Editing a minibinder against a Trichonephila C2 domain-containing protein

The target is a C2 domain-containing protein from Trichonephila, and the sequence used may be just one domain of it. Its binding site spans beta strands and adjoining loops, mixing hydrophobic side chains with charged ones.

Target: MGRIFFVVYYENQEEKLHLFIKEVAFIQGRTGVTKIRNPFIRIYLLPQGKIFATTKVHFETLSPEYNEKFSEKILYHELEKTFLRFLLCDKMDDETYVSFGHVTVPLTEKNMRRNKMTWRDFERH

Starting binder, 66 residues: QASASSMSKEELLEQLQENLREYREARAEYARENGGSGSSENSPSSDRSFIRALLEFLRSFLADNQ

Folding the sequences together gives this model.
Amino acid sequence: MGRIFFVVYYENQEEKLHLFIKEVAFIQGRTGVTKIRNPFIRIYLLPQGKIFATTKVHFETLSPEYNEKFSEKILYHELEKTFLRFLLCDKMDDETYVSFGHVTVPLTEKNMRRNKMTWRDFERH
Amino acid sequence: QASASSMSKEELLEQLQENLREYREARAEYARENGGSGSSENSPSSDRSFIRALLEFLRSFLADNQ
Repeated sequence: MGRIFFVVYYENQEEKLHLFIKEVAFIQGRTGVTKIRNPFIRIYLLPQGKIFATTKVHFETLSPEYNEKFSEKILYHELEKTFLRFLLCDKMDDETYVSFGHVTVPLTEKNMRRNKMTWRDFERH
Repeated sequence: QASASSMSKEELLEQLQENLREYREARAEYARENGGSGSSENSPSSDRSFIRALLEFLRSFLADNQ
């Protein structure tokens, strides 16, 4: 469905989770044809179900480059119980969108390597 | 945080260069698996954008680690 490239890092001093989203590459077009999309990403903290961030919508592309940085306060103790869930969404019109892919990343020390771009592959719903 | 503040600028640049290589390989591998021939891996705009974006994300740690 597409590969997301990102950095996630926890800043102990400020107790902030930082997320940088570089791009999503090779997004699958609408309905299995090479139809273009208007992709954006919604990011949730699980199991809380709280929205962490939403990227800007990129129009008419299957390889959006976001280059967006987000940060939110989260206590270190809560971090161990928390997952980042990325929802890959397609803006259909001004008021509607569909989610067509997902990936969930545990917030473990292994997955939060400072200063290092990493990647995960979106899965079909 | 102590480990990040002990890293020299040269060491950080070396890590960024290795990470760029890994990023290129990850993009190319995904392109091959999903019907591409790896041709999009040589996008100069994407490479420059990677370096600039990651350096800007890291700038608070390099230039003004206070």

The binder's second helix lies against target R3, F5, E23, F26 and W119, and its third against target V7, Y9, F20 and K22. All structures and binding changes come from a model's assessment of each interface, not from measurement. Each mutant is built on and compared with the baseline, meaning the best design so far. Residues belong to the binder unless marked as the target's.

1. E22F, Y30R and F57Y together are predicted to weaken binding greatly. The mutant cannot be placed reliably, so its contacts are unknown. It gives up the E22 carboxylate that pairs with target K16's distant counterpart on the loop, target K116, and swaps the Y30 ring beside target R3 for a positive charge. Either could hurt, but no edit is isolated.

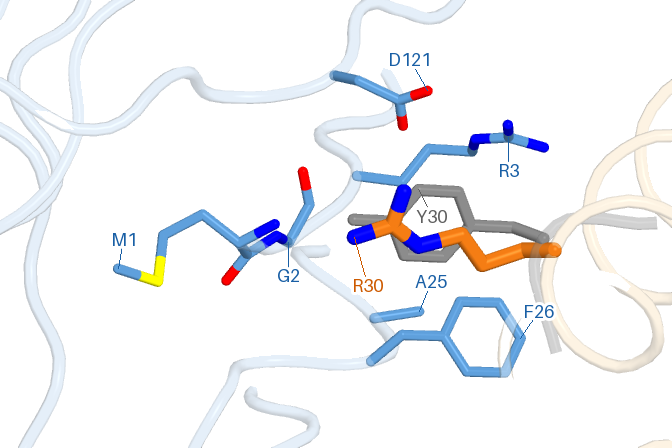
Y30R near target M1, G2, R3 and F26, with the old side chain gray, the new one orange and target residues blue. The close-ups each come from a single predicted structure, whose polar contacts are dashed; the description keeps to bonds found in a majority of the models.

2. F50L with L58I is predicted to weaken binding. F50 rests on target M117 and L58 on target N115, while neither replacement keeps a steady contact. Hydrophobicity alone seems insufficient without the reach or shape of the originals.

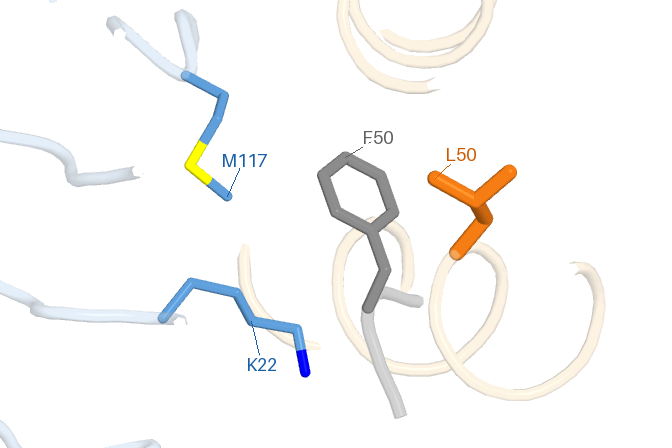
F50L beside target K22 and M117.

3. S49R plus F61L is predicted to strengthen binding. Where serine only grazed the surface, the longer R49 forms a salt bridge with target E65. L61 keeps the contact with target Y9 and adds target H18 and R114, while E29 gains a salt bridge to target R3. Charge pairing and fit may both contribute, and this mutant becomes the baseline.

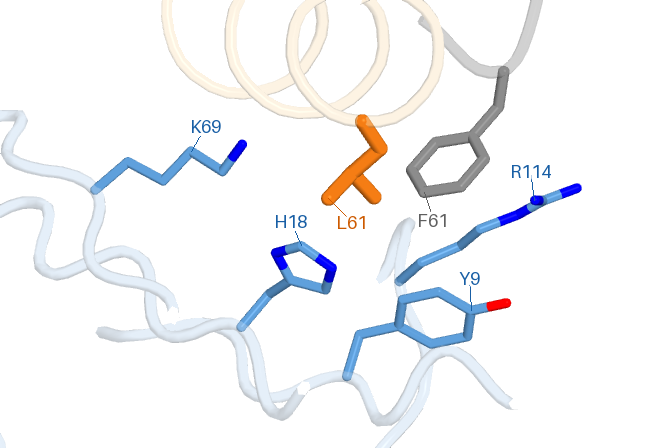
F61L among target Y9, H18 and R114, with the old binder overlaid on the new pose.

4. With Y23H and R27Y, binding is predicted to weaken sharply. H23 retains tyrosine's contact with target F5 and hydrogen bond to target E23, but neutral Y27 cannot keep arginine's salt bridge to that glutamate. This is a plausible cost, as is N19's lost hydrogen bond to the target M117 backbone.

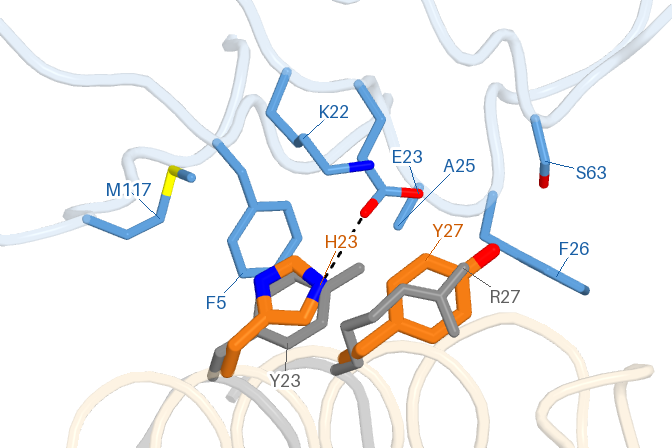
Y23H and R27Y near target F5, E23, A25 and F26.

5. Combining R27K, F50L and F57L is predicted to weaken binding severely, leaving no trustworthy model of the complex. Lysine preserves the charge, but two rings disappear, one from target K22 and M117 and the other from the patch around target V7 and F20. Shrinking three interface side chains may remove too much packing.

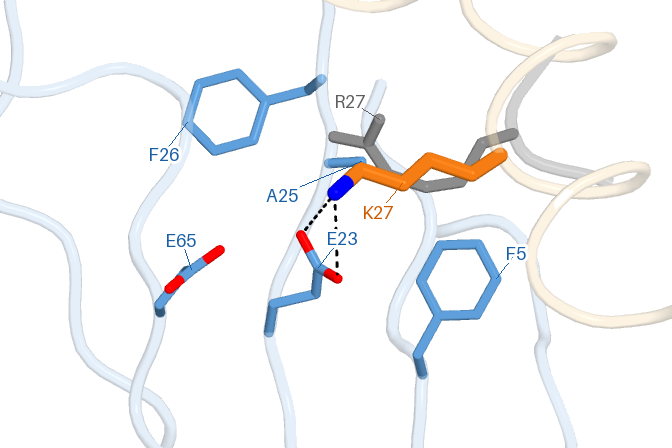
R27K near target F5, E23 and F26.

6. N19W and Y30W are predicted to weaken binding greatly, and no dependable arrangement emerges. In the baseline, N19 hydrogen-bonds to the backbone of target M117, and Y30 to that of target M1 and G2. Bulky tryptophans probably cannot reproduce this geometry.

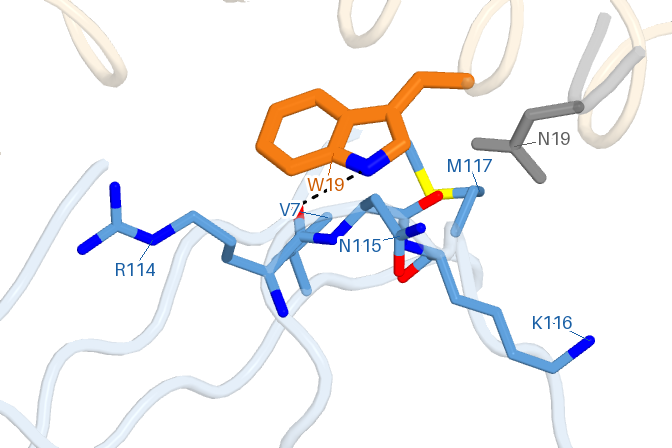
N19W beside target N115, K116 and M117.

7. The mutant carrying M7L, G36I and F57Y is predicted to strengthen binding. I36 gives the loop a hydrophobic side chain against target F26, which glycine hardly reached. Y57 keeps target V7, F20 and K69 but leaves target H18, and position 7 still only brushes target N115. The loop contact is an appealing but unproven explanation, and all three edits enter the baseline.

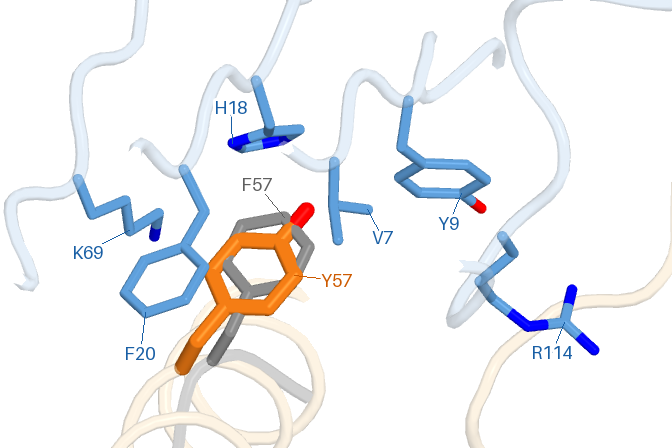
F57Y among target V7, H18, F20 and K69.

8. S39P with R49I is predicted to weaken binding sharply. Isoleucine loses the salt bridge to target E65, and proline loses serine's faint contact with target F26. F50 and L54 also shed packing, so the cause may extend beyond the missing charge.

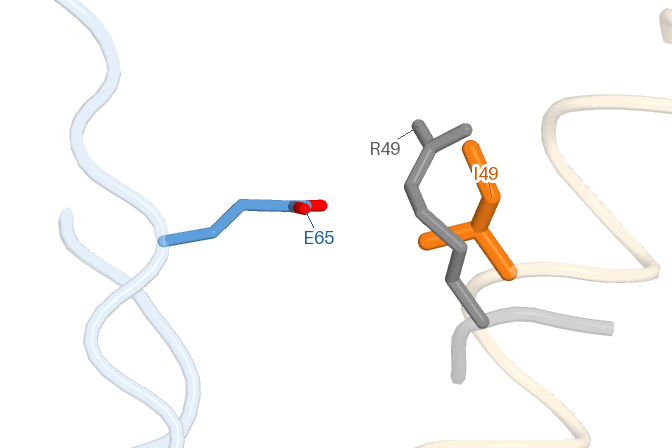
R49I and target E65.

9. A2K and the reversion Y57F are predicted to leave binding about the same. K2 merely skims target R114, and F57 regains target H18 while keeping its other partners. The ring at 57 apparently matters more than its hydroxyl. The baseline keeps A2 and Y57.

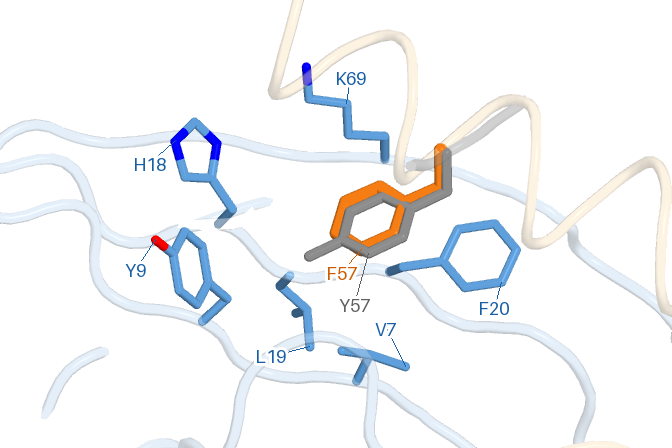
Y57F among target V7, H18, F20 and K69.

10. Together, Q1D and D47G are predicted to strengthen binding. Neither position contacts the target steadily before or after, so the effect looks indirect. L54 gains target M117, L58 gains target R114 and D64 makes a backbone hydrogen bond with target K16, although R49 loses its bridge to target E65. Both edits are carried forward.

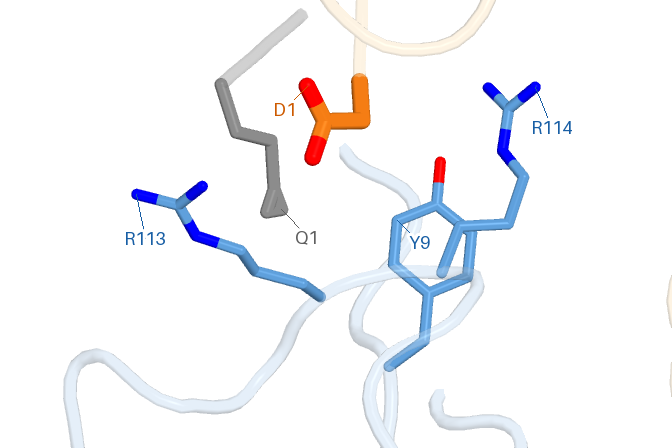
Q1D with target Y9, R113 and R114, the old binder overlaid on the new pose.

11. A31I, S37D and A53G are predicted to weaken binding greatly. The alanines sat against target F26 and K22, respectively, but I31 loses its contact and G53 keeps only a trace, while D37 grazes target L62. The binder shifts and N19 comes away from target M117, suggesting that these small residues help seat the helices.

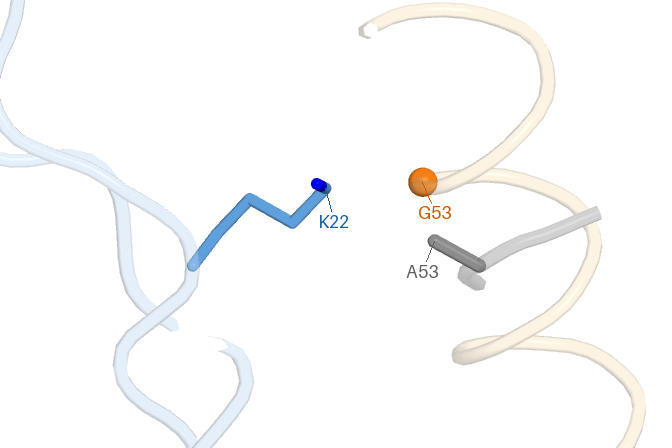
A53G beside target K22, with the old binder overlaid on the new pose.

12. For A4P, A31I and S46A, the prediction is much weaker binding. P4 is peripheral and position 46 still has no steady partner. Again I31 loses target F26, the binder shifts and N19 leaves target M117. The repetition suggests that branched isoleucine fits poorly at 31, though proline could also disturb the first helix.

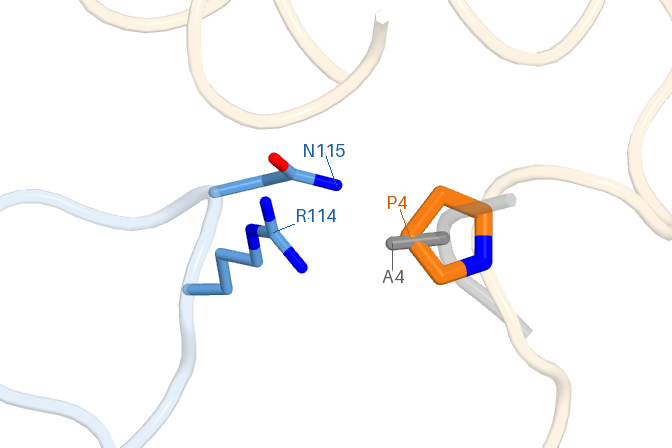
A4P near target R114 and N115.

13. Introducing L16R, Y57W and S60R is predicted to weaken binding severely. W57 keeps tyrosine's packing and adds target Y9, but lacks its hydrogen bond to the target R114 backbone. R60 puts a positive charge by target K69, where serine had rested, and repulsion is likely. R16 loses leucine's light contact with target N115.

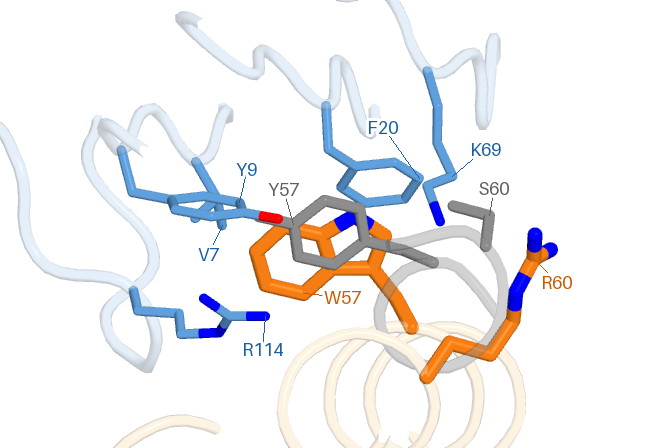
Y57W and S60R near target V7, Y9, F20 and K69.

14. With L12N, Y30E and L58N, binding is predicted to weaken greatly. E30 gains a salt bridge to target R3, but sits near negative target D121 and loses the backbone bonds to target M1 and G2. N58 trades packing on target R114 and N115 for a hydrogen bond to the latter, and N12 has no steady contact. The new polar interactions apparently fail to repay the losses.

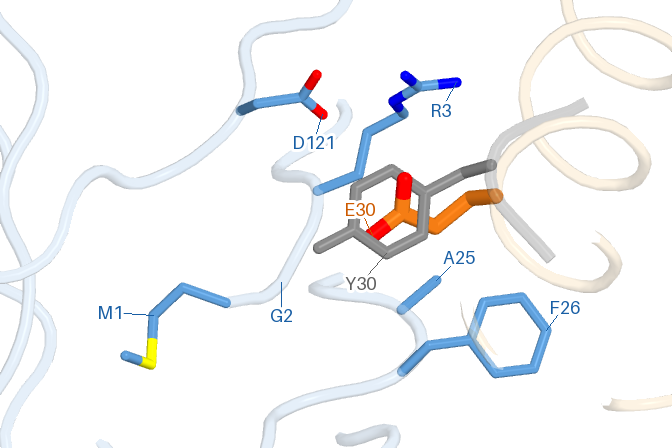
Y30E near target M1, G2, R3 and D121.

15. A53G plus D64E is predicted to weaken binding. Glycine removes the methyl group against target K22. E64 keeps the salt bridge to target K69 but loses aspartate's hydrogen bonds with target K16 and S71, so length may matter here as well as charge.

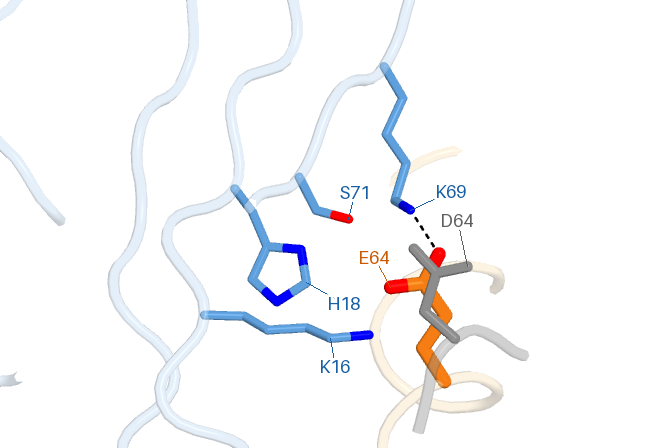
D64E near target K16, K69 and S71.

16. Pairing S3P with A53G is predicted to weaken binding sharply. Position 3 has no steady contact either way, while G53 again loses target K22 and L54 leaves target M117. Glycine may both remove packing and loosen the third helix.

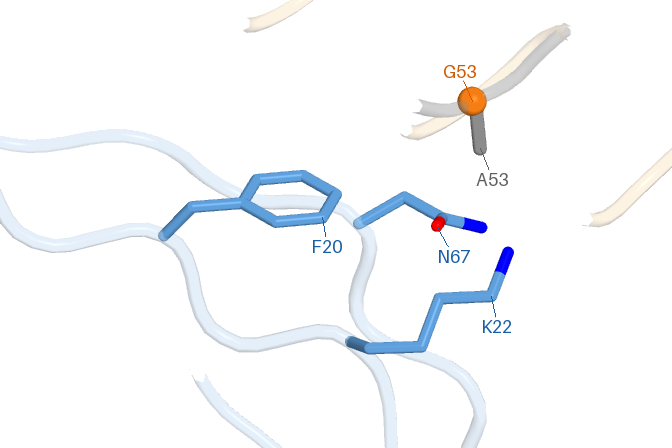
A53G near target F20, K22 and N67.

17. S3P with E33R leaves predicted binding essentially unchanged, and the baseline stays. E33 scarcely reached target R3, whereas R33 pairs with target D121 but approaches that positive arginine, so attraction and repulsion may cancel. The tolerance of S3P here points toward A53G as the main problem in mutant 16.

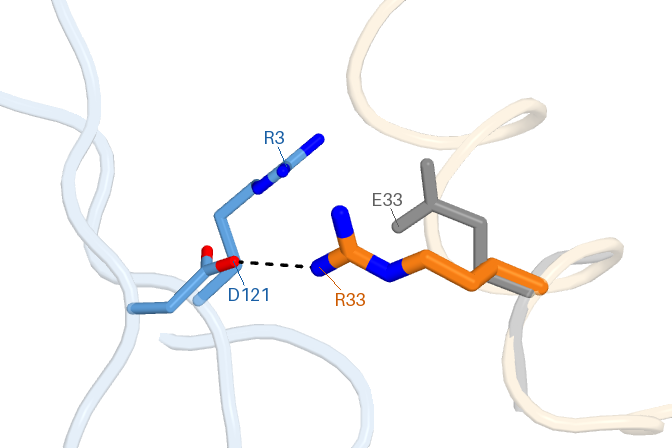
E33R with target R3 and D121.

The best design is mutant 10, which carries Q1D, M7L, G36I, D47G, S49R, F57Y and F61L. Its interface is modelled confidently, and it is predicted to bind far more strongly than the starting binder.

Final binder: DASASSLSKEELLEQLQENLREYREARAEYARENGISGSSENSPSSGRRFIRALLEYLRSLLADNQ

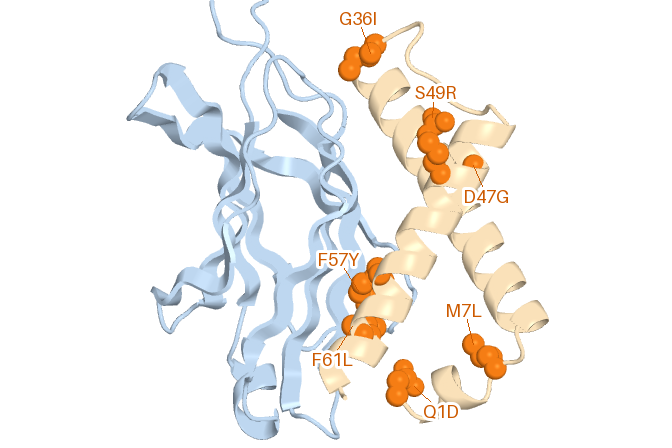
The final complex, with the target pale blue, the binder pale orange and side chains that differ from the start as orange spheres.

On the second helix, the predictions favor N19 and Y30 for hydrogen bonds to the target backbone, Y23 and positive R27 over target F5 and E23, and acidic E22 and E29 opposite target K116 and R3. Target F26 appears to suit a small A31 with a hydrophobic I36 nearby.

On the third helix, they favor aromatic F50, alanine at 53, tyrosine or phenylalanine at 57, leucines at 54, 58 and 61, and a short acid at 64. R49 is worth keeping, although its salt bridge does not persist. Because the edits came in groups, these preferences are inferences. With that caveat, the predictions argue against glycine at 53, isoleucine at 31, leucine at 50, a positive charge beside target K69, and replacing the residues that hydrogen-bond to the target backbone from positions 19 and 30.